Client: The target is a cyclic nucleotide-binding domain-containing protein from Thermodesulfobacteriota: MPKNAKFITQDYKEGETLFVQGDTGDYIYIVINGSVEVRKECKGKSECIAKVSSGDILGEMAVLTDEPRCASCVAVEPTRVIMVRDRTLRLALLNNDLPILKPLTSQLIMRFKEAQQQADFYRVKCKKLEQELARLKENLLQFEIQEDN

The starting design is a 94-residue minibinder: SKDLIEAFFKLISNQVEKAENSKDPEYKKERIGLIIESLEGMLGEMPEEEFPEQRKELEEIKKLAGKDPDEAVKRLKKFVKEFEKAVDEYLKNN

Backbone model:
Amino acid sequence: MPKNAKFITQDYKEGETLFVQGDTGDYIYIVINGSVEVRKECKGKSECIAKVSSGDILGEMAVLTDEPRCASCVAVEPTRVIMVRDRTLRLALLNNDLPILKPLTSQLIMRFKEAQQQADFYRVKCKKLEQELARLKENLLQFEIQEDN
Amino acid sequence: SKDLIEAFFKLISNQVEKAENSKDPEYKKERIGLIIESLEGMLGEMPEEEFPEQRKELEEIKKLAGKDPDEAVKRLKKFVKEFEKAVDEYLKNN
Repeated sequence: MPKNAKFITQDYKEGETLFVQGDTGDYIYIVINGSVEVRKECKGKSECIAKVSSGDILGEMAVLTDEPRCASCVAVEPTRVIMVRDRTLRLALLNNDLPILKPLTSQLIMRFKEAQQQADFYRVKCKKLEQELARLKENLLQFEIQEDN
Repeated sequence: SKDLIEAFFKLISNQVEKAENSKDPEYKKERIGLIIESLEGMLGEMPEEEFPEQRKELEEIKKLAGKDPDEAVKRLKKFVKEFEKAVDEYLKNN
């Protein structure tokens, strides 16, 4: 692949790997046609954690965080993608250089907000469970006091 | 550039679908706003005299977005399909 290309159109056959968990990656992928499974290996077991299709994006986390790919991505049907280089993505996030990629930055913004909302939901749920546990422990203590009498 | 225009419309179509299926009214409105900003950006790359009916319809959708998000999404869905065809025709002739 050309090292300096901003955008690369790439075709994958069913079963071909786009990238492997643990690899370094300089590109985010826009799915034009087809479908890709996101697979994460943990303790020697591989699990499909997401399936993405036309108009979705992949591989943004490695580019945005400068960390290795957190999962493998495999085409599960004939799939066409456009690969966007990390520098180009960062300039598009600044919202001034490539208006044609505005939808890409918009999708990233919404992913962040939805993830933040999910985290807040579980934080509240954990507090409620802690309160329930405290009530149950108090009731058990009162039961033990009565049993001793 | 042709591949980038295809990518633009694939991304936008996916975002319209997500807005259509959104159950949170505030996130639906925000998605609509971001979709409109993206479409305005594409139109800004085109000569001002081109796409006059699309520019007018997009302004009407923008006015509607806060008042009736469901109708705004419906009109955006139609707009995106028609705008993609118009862009394809424009590029054939230029």

How does it sit?

Consultant: It uses two helices. On the first, Leu4, Ala7, Phe8 and Leu11 cover a hydrophobic patch formed by target Phe7, Ile30, Ile100, Pro103 and Leu104. The second lies along the target's helical stretch from Pro99 to Gln117, mixing nonpolar contacts with salt bridges. All structures and binding changes here are computed predictions, not observations.

Client: Should Ile5→Trp + Lys10→Gln, in the binder's first helix, be considered a gain-of-binding variant?

Consultant: No, it is predicted to lose binding. Trp5 rests on target Ile100, which Ile5 only grazed, while position 10 moves from target Ile32 to Ser54. Binder Gln15 loses its hold on target Pro103, and binder Lys18 its salt bridge to target Asp56. Those losses may outweigh the added packing.

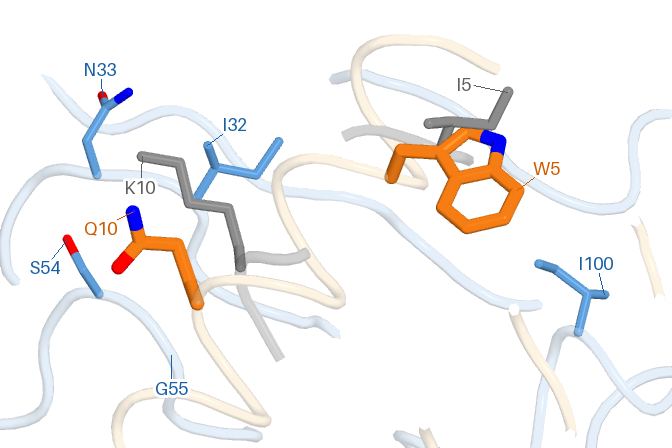
Ile5→Trp + Lys10→Gln, with old side chains gray, new ones orange, and target residues including Ile32, Ser54 and Ile100 blue. These views use one predicted model apiece and draw its polar contacts as dashes; the text follows the consensus of the predictions, so the two can differ.

Client: Compare Glu6→Ser + Glu37→Lys with the baseline, still the starting design: which binds more tightly?

Consultant: The baseline, by prediction. The short Ser6 hardly reaches target Ile32, where glutamate packed. On the second helix, Lys37 replaces a salt bridge to target Lys102 with a like charge, a plausible further cost.

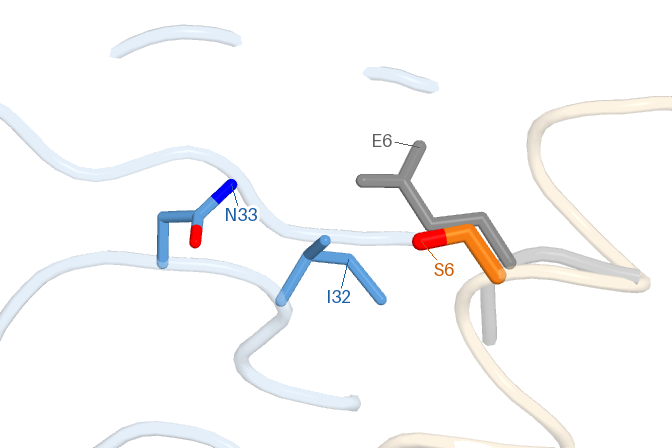
Glu6→Ser beside target Ile32 and Asn33.

Client: Would one anticipate Gln15→Leu + Ser38→Trp to bind less well than the baseline?

Consultant: Yes, far weaker binding is predicted. Leucine cannot make Gln15's hydrogen bond to the backbone of target Pro103. Ser38 sat against target Lys102 and Pro103, whereas Trp38 meets Ile30 and Pro103 in a shifted pose, suggesting too little room for its ring.

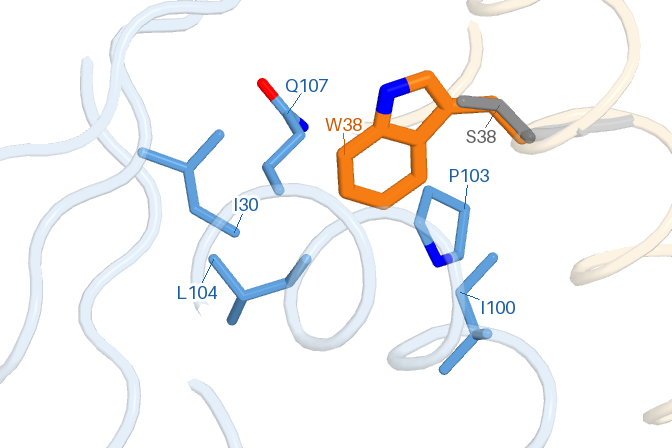
Ser38→Trp near target Ile30 and Pro103, with the old binder laid onto the new pose.

Client: What's the verdict on Asp24→Asn + Tyr27→Leu?

Consultant: Favourable: predicted binding improves, and this becomes the baseline. Asn24, in a loop, keeps the hydrogen bond to target Gln117 without the charge. Leu27, on the second helix, retains tyrosine's packing against target Met110, Glu114 and Gln117 but gives up its contacts with Lys113. Binder Lys10 gains a hydrogen bond to target Asn33, and binder Leu34 reaches target Ile109. The helices may settle better, though neither substitution can take sole credit.

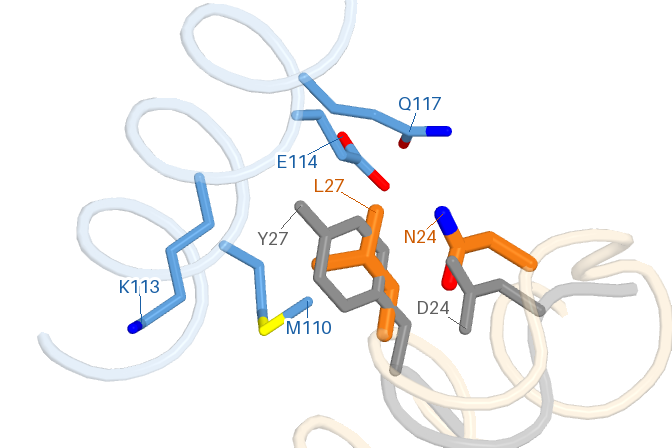
Asp24→Asn + Tyr27→Leu beside target Met110, Lys113, Glu114 and Gln117.

Client: Is this binder improved by Leu4→Met + Leu11→His?

Consultant: It appears not; predicted binding worsens sharply. Met4 keeps leucine's contacts and adds target Ile30 and Pro99. His11 hydrogen-bonds to the backbone of target Gly55 and meets Ile57 and Gln107, but leaves Ile30 and Leu104. A polar ring is probably a poor replacement for leucine on this greasy patch.

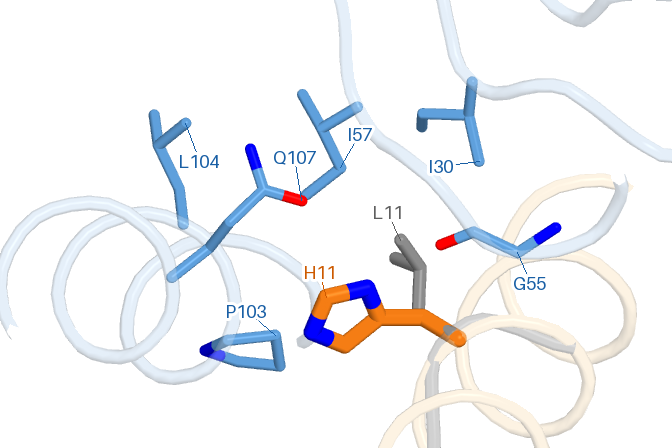
Leu11→His among target Ile30, Gly55, Ile57, Pro103 and Gln107.

Client: Does Leu11→Trp + Ile12→Val count as a gain-of-binding variant?

Consultant: No, a large loss is predicted. Trp11 stays on target Pro103 but trades Ile30 and Leu104 for Gly55 and Ser106. The shorter Val12 loses isoleucine's contact with target Pro103. Tryptophan is hydrophobic, so shape may matter at position 11 as well as polarity.

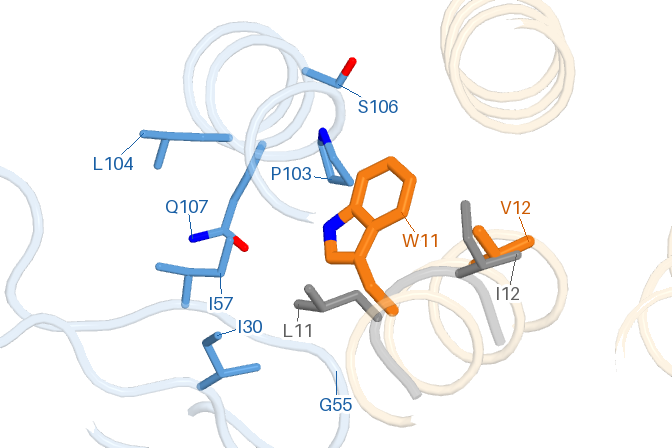
Leu11→Trp + Ile12→Val near target Ile30, Gly55, Pro103 and Ser106.

Client: Which binds more tightly, Leu4→His + Leu34→Tyr or the baseline?

Consultant: The baseline is expected to. His4 keeps target Phe7 but loses Ile100, and binder Phe8 also slips off that isoleucine. Tyr34 touches the same target residues as leucine did: Ser106, Ile109 and Met110. Altered packing around target Ile100 is a possible cause, but the tyrosine could contribute too.

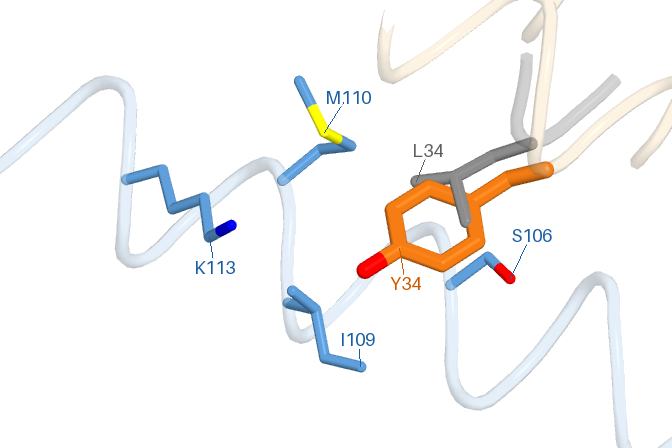
Leu34→Tyr beside target Ser106, Ile109 and Met110.

Client: Would you anticipate weaker binding from Lys10→Tyr + Leu11→Phe?

Consultant: Yes, much weaker binding is predicted. No reliable pose emerges, so there are no new contacts to interpret. The variant removes the lysine that bonded to target Asn33 and again puts a ring where Leu11 fitted against target Ile30, Pro103 and Leu104. Either might be responsible.

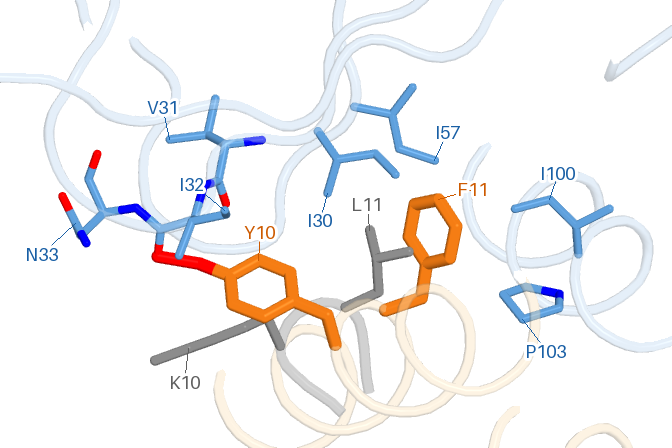
Lys10→Tyr + Leu11→Phe with target Ile30, Ile32, Asn33 and Pro103.

Client: And the verdict on Leu11→Met + Leu27→Phe?

Consultant: Neutral. Predicted binding is about the same, so the baseline stays. Met11 keeps all of leucine's partners and adds target Gly55, perhaps because a flexible chain fits where rings struggle. Phe27 adds target Lys113 to leucine's contacts, while binder Asn14 loses its hydrogen bond to target Asp56.

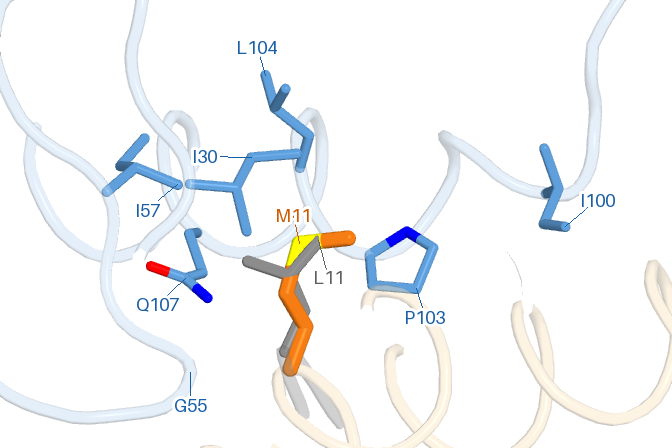
Leu11→Met among target Ile30, Gly55, Pro103 and Leu104.

Client: Does Ala7→Asn + Phe8→Asn improve the binder?

Consultant: It appears not; predicted binding falls steeply, and the binder cannot be placed with confidence. Ala7 lay against target Ile30, and Phe8 against target Ile100 and Pro103. Polar amides there would presumably have to shed water with few hydrogen bonds in return.

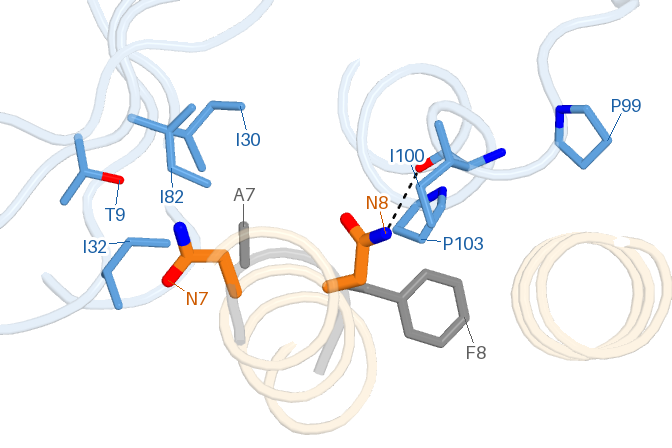
Ala7→Asn + Phe8→Asn with target Ile30, Ile100 and Pro103.

Client: Should Asp3→Phe + Ser38→Val be considered a gain-of-binding variant?

Consultant: No, it loses predicted binding. Near the start of the first helix, Phe3 exchanges a hydrogen bond to target Thr9 for packing against Phe7 and Ile82. Val38 keeps serine's neighbours, target Lys102 and Pro103, while binder Lys10 loses its bond to target Asn33. The extra nonpolar surface seems not to repay the lost hydrogen bonds.

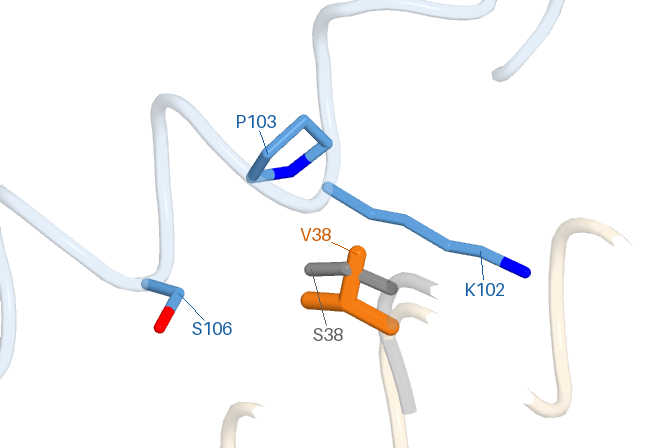
Ser38→Val beside target Lys102, Pro103 and Ser106.

Client: Compare Glu6→Leu + Ala7→Leu with the baseline: which holds the target more tightly?

Consultant: The baseline does, as modelled. Position 6 loses its contact with target Ile32. Leu7 keeps target Ile30 and adds Phe7, but the binder's hydrogen bonds to target Thr9 and Asn33 disappear, with binder Lys10 turning to the backbone of target Ile32. Bulk in alanine's place may nudge the helix.

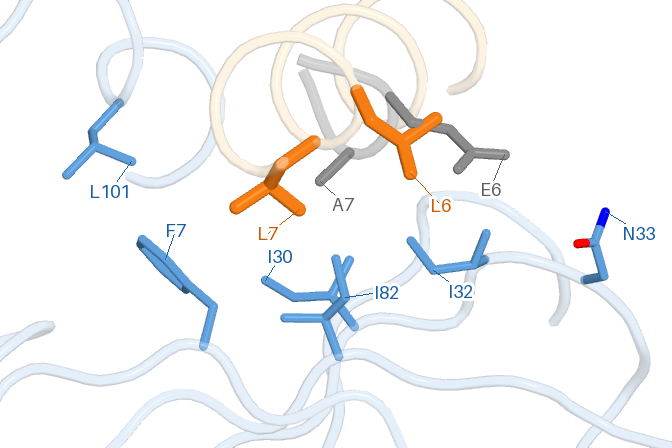
Glu6→Leu + Ala7→Leu near target Phe7, Ile30 and Ile32.

Client: Would one anticipate Leu11→Met + Ser38→Asp to bind less well than the baseline?

Consultant: No, better binding is predicted, and both substitutions join the baseline. Met11 again preserves leucine's packing and adds target Gly55. Asp38 keeps serine's contacts while forming a salt bridge with target Lys102 and a hydrogen bond to Ser106. A short acid appears to suit that spot, although neither substitution is seen alone.

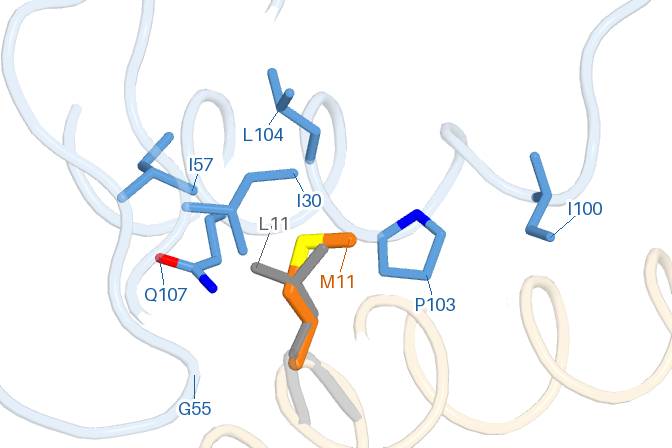
Leu11→Met among target Ile30, Gly55, Pro103 and Leu104.

Client: What's the verdict on Lys18→Arg + Glu45→Ser?

Consultant: Unfavourable, with weaker predicted binding. Arg18, on the first helix, preserves the salt bridge to target Asp56. Ser45, on the second, only brushes target Pro99, where glutamate packed. Binder Glu37 and Asp38 both lose their salt bridges to target Lys102, so the cost may arise partly away from the substitutions.

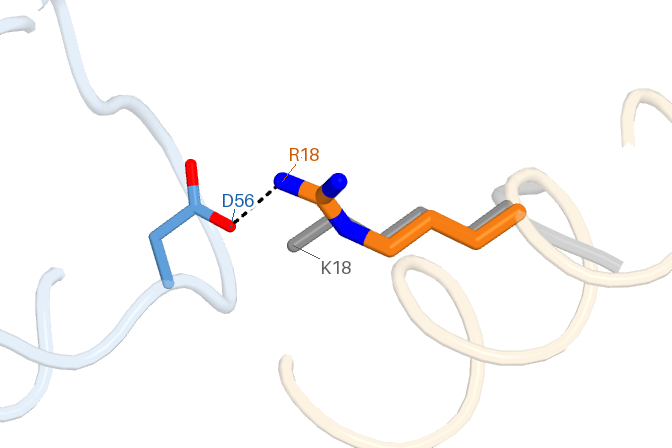
Lys18→Arg beside target Asp56.

Client: Is the binder improved by Leu27→Ile + Leu34→Ile?

Consultant: It appears not; predicted binding is far worse. Leu27 lies against target Met110, Lys113, Glu114 and Gln117 in this baseline, but Ile27 merely skims Gln117. Ile34 keeps target Ser106 and Met110 and loses Ile109. Isoleucine branches closer to the backbone than leucine, which probably limits its reach to the target helix.

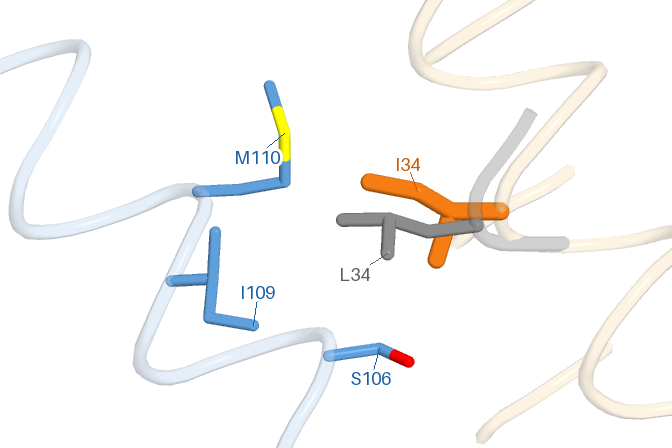
Leu34→Ile beside target Ser106, Ile109 and Met110.

Client: Which design comes out best overall?

Consultant: The one carrying Leu11→Met + Asp24→Asn + Tyr27→Leu + Ser38→Asp. It is predicted to bind far better than the start, with a confidently modelled interface: SKDLIEAFFKMISNQVEKAENSKNPELKKERIGLIIEDLEGMLGEMPEEEFPEQRKELEEIKKLAGKDPDEAVKRLKKFVKEFEKAVDEYLKNN

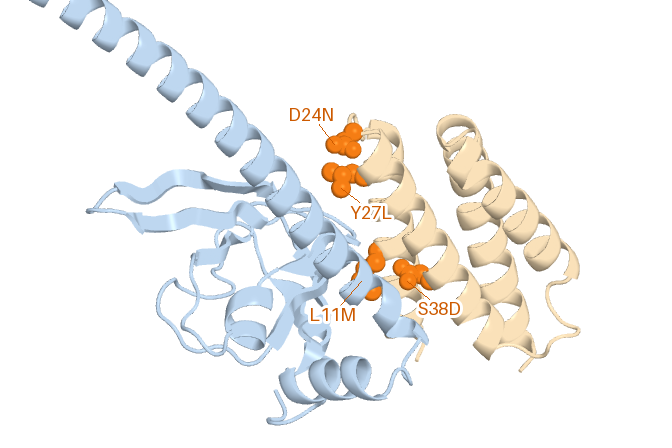
The final complex, with the target pale blue, the binder pale orange, and side chains that differ from the start as orange spheres.

Client: So what does this target want from a binder?

Consultant: The substitutions come in pairs, so preferences at single positions are inferences. On the binder's first helix, the predictions favour a nonpolar face over target Ile30, Ile100, Pro103 and Leu104: Leu4, a small Ala7, Phe8, and leucine or methionine at 11. Around it they favour polar partners, with binder Asp3 meeting target Thr9, binder Lys10 meeting target Asn33, and binder Asn14 and Lys18 meeting target Asp56.

On the second helix, they favour leucines at 27 and 34 around target Met110, though phenylalanine seems tolerated at 27. Charges are best matched: binder Glu37 and Asp38 with target Lys102, binder Glu30 with target Lys113, and binder Arg31 with target Glu114.

The predictions argue against rings at binder position 11, polar residues at 4, 7 and 8, bulk at 7 or 38, isoleucines at 27 and 34 together, and giving up the flanking polar contacts for more hydrophobic surface.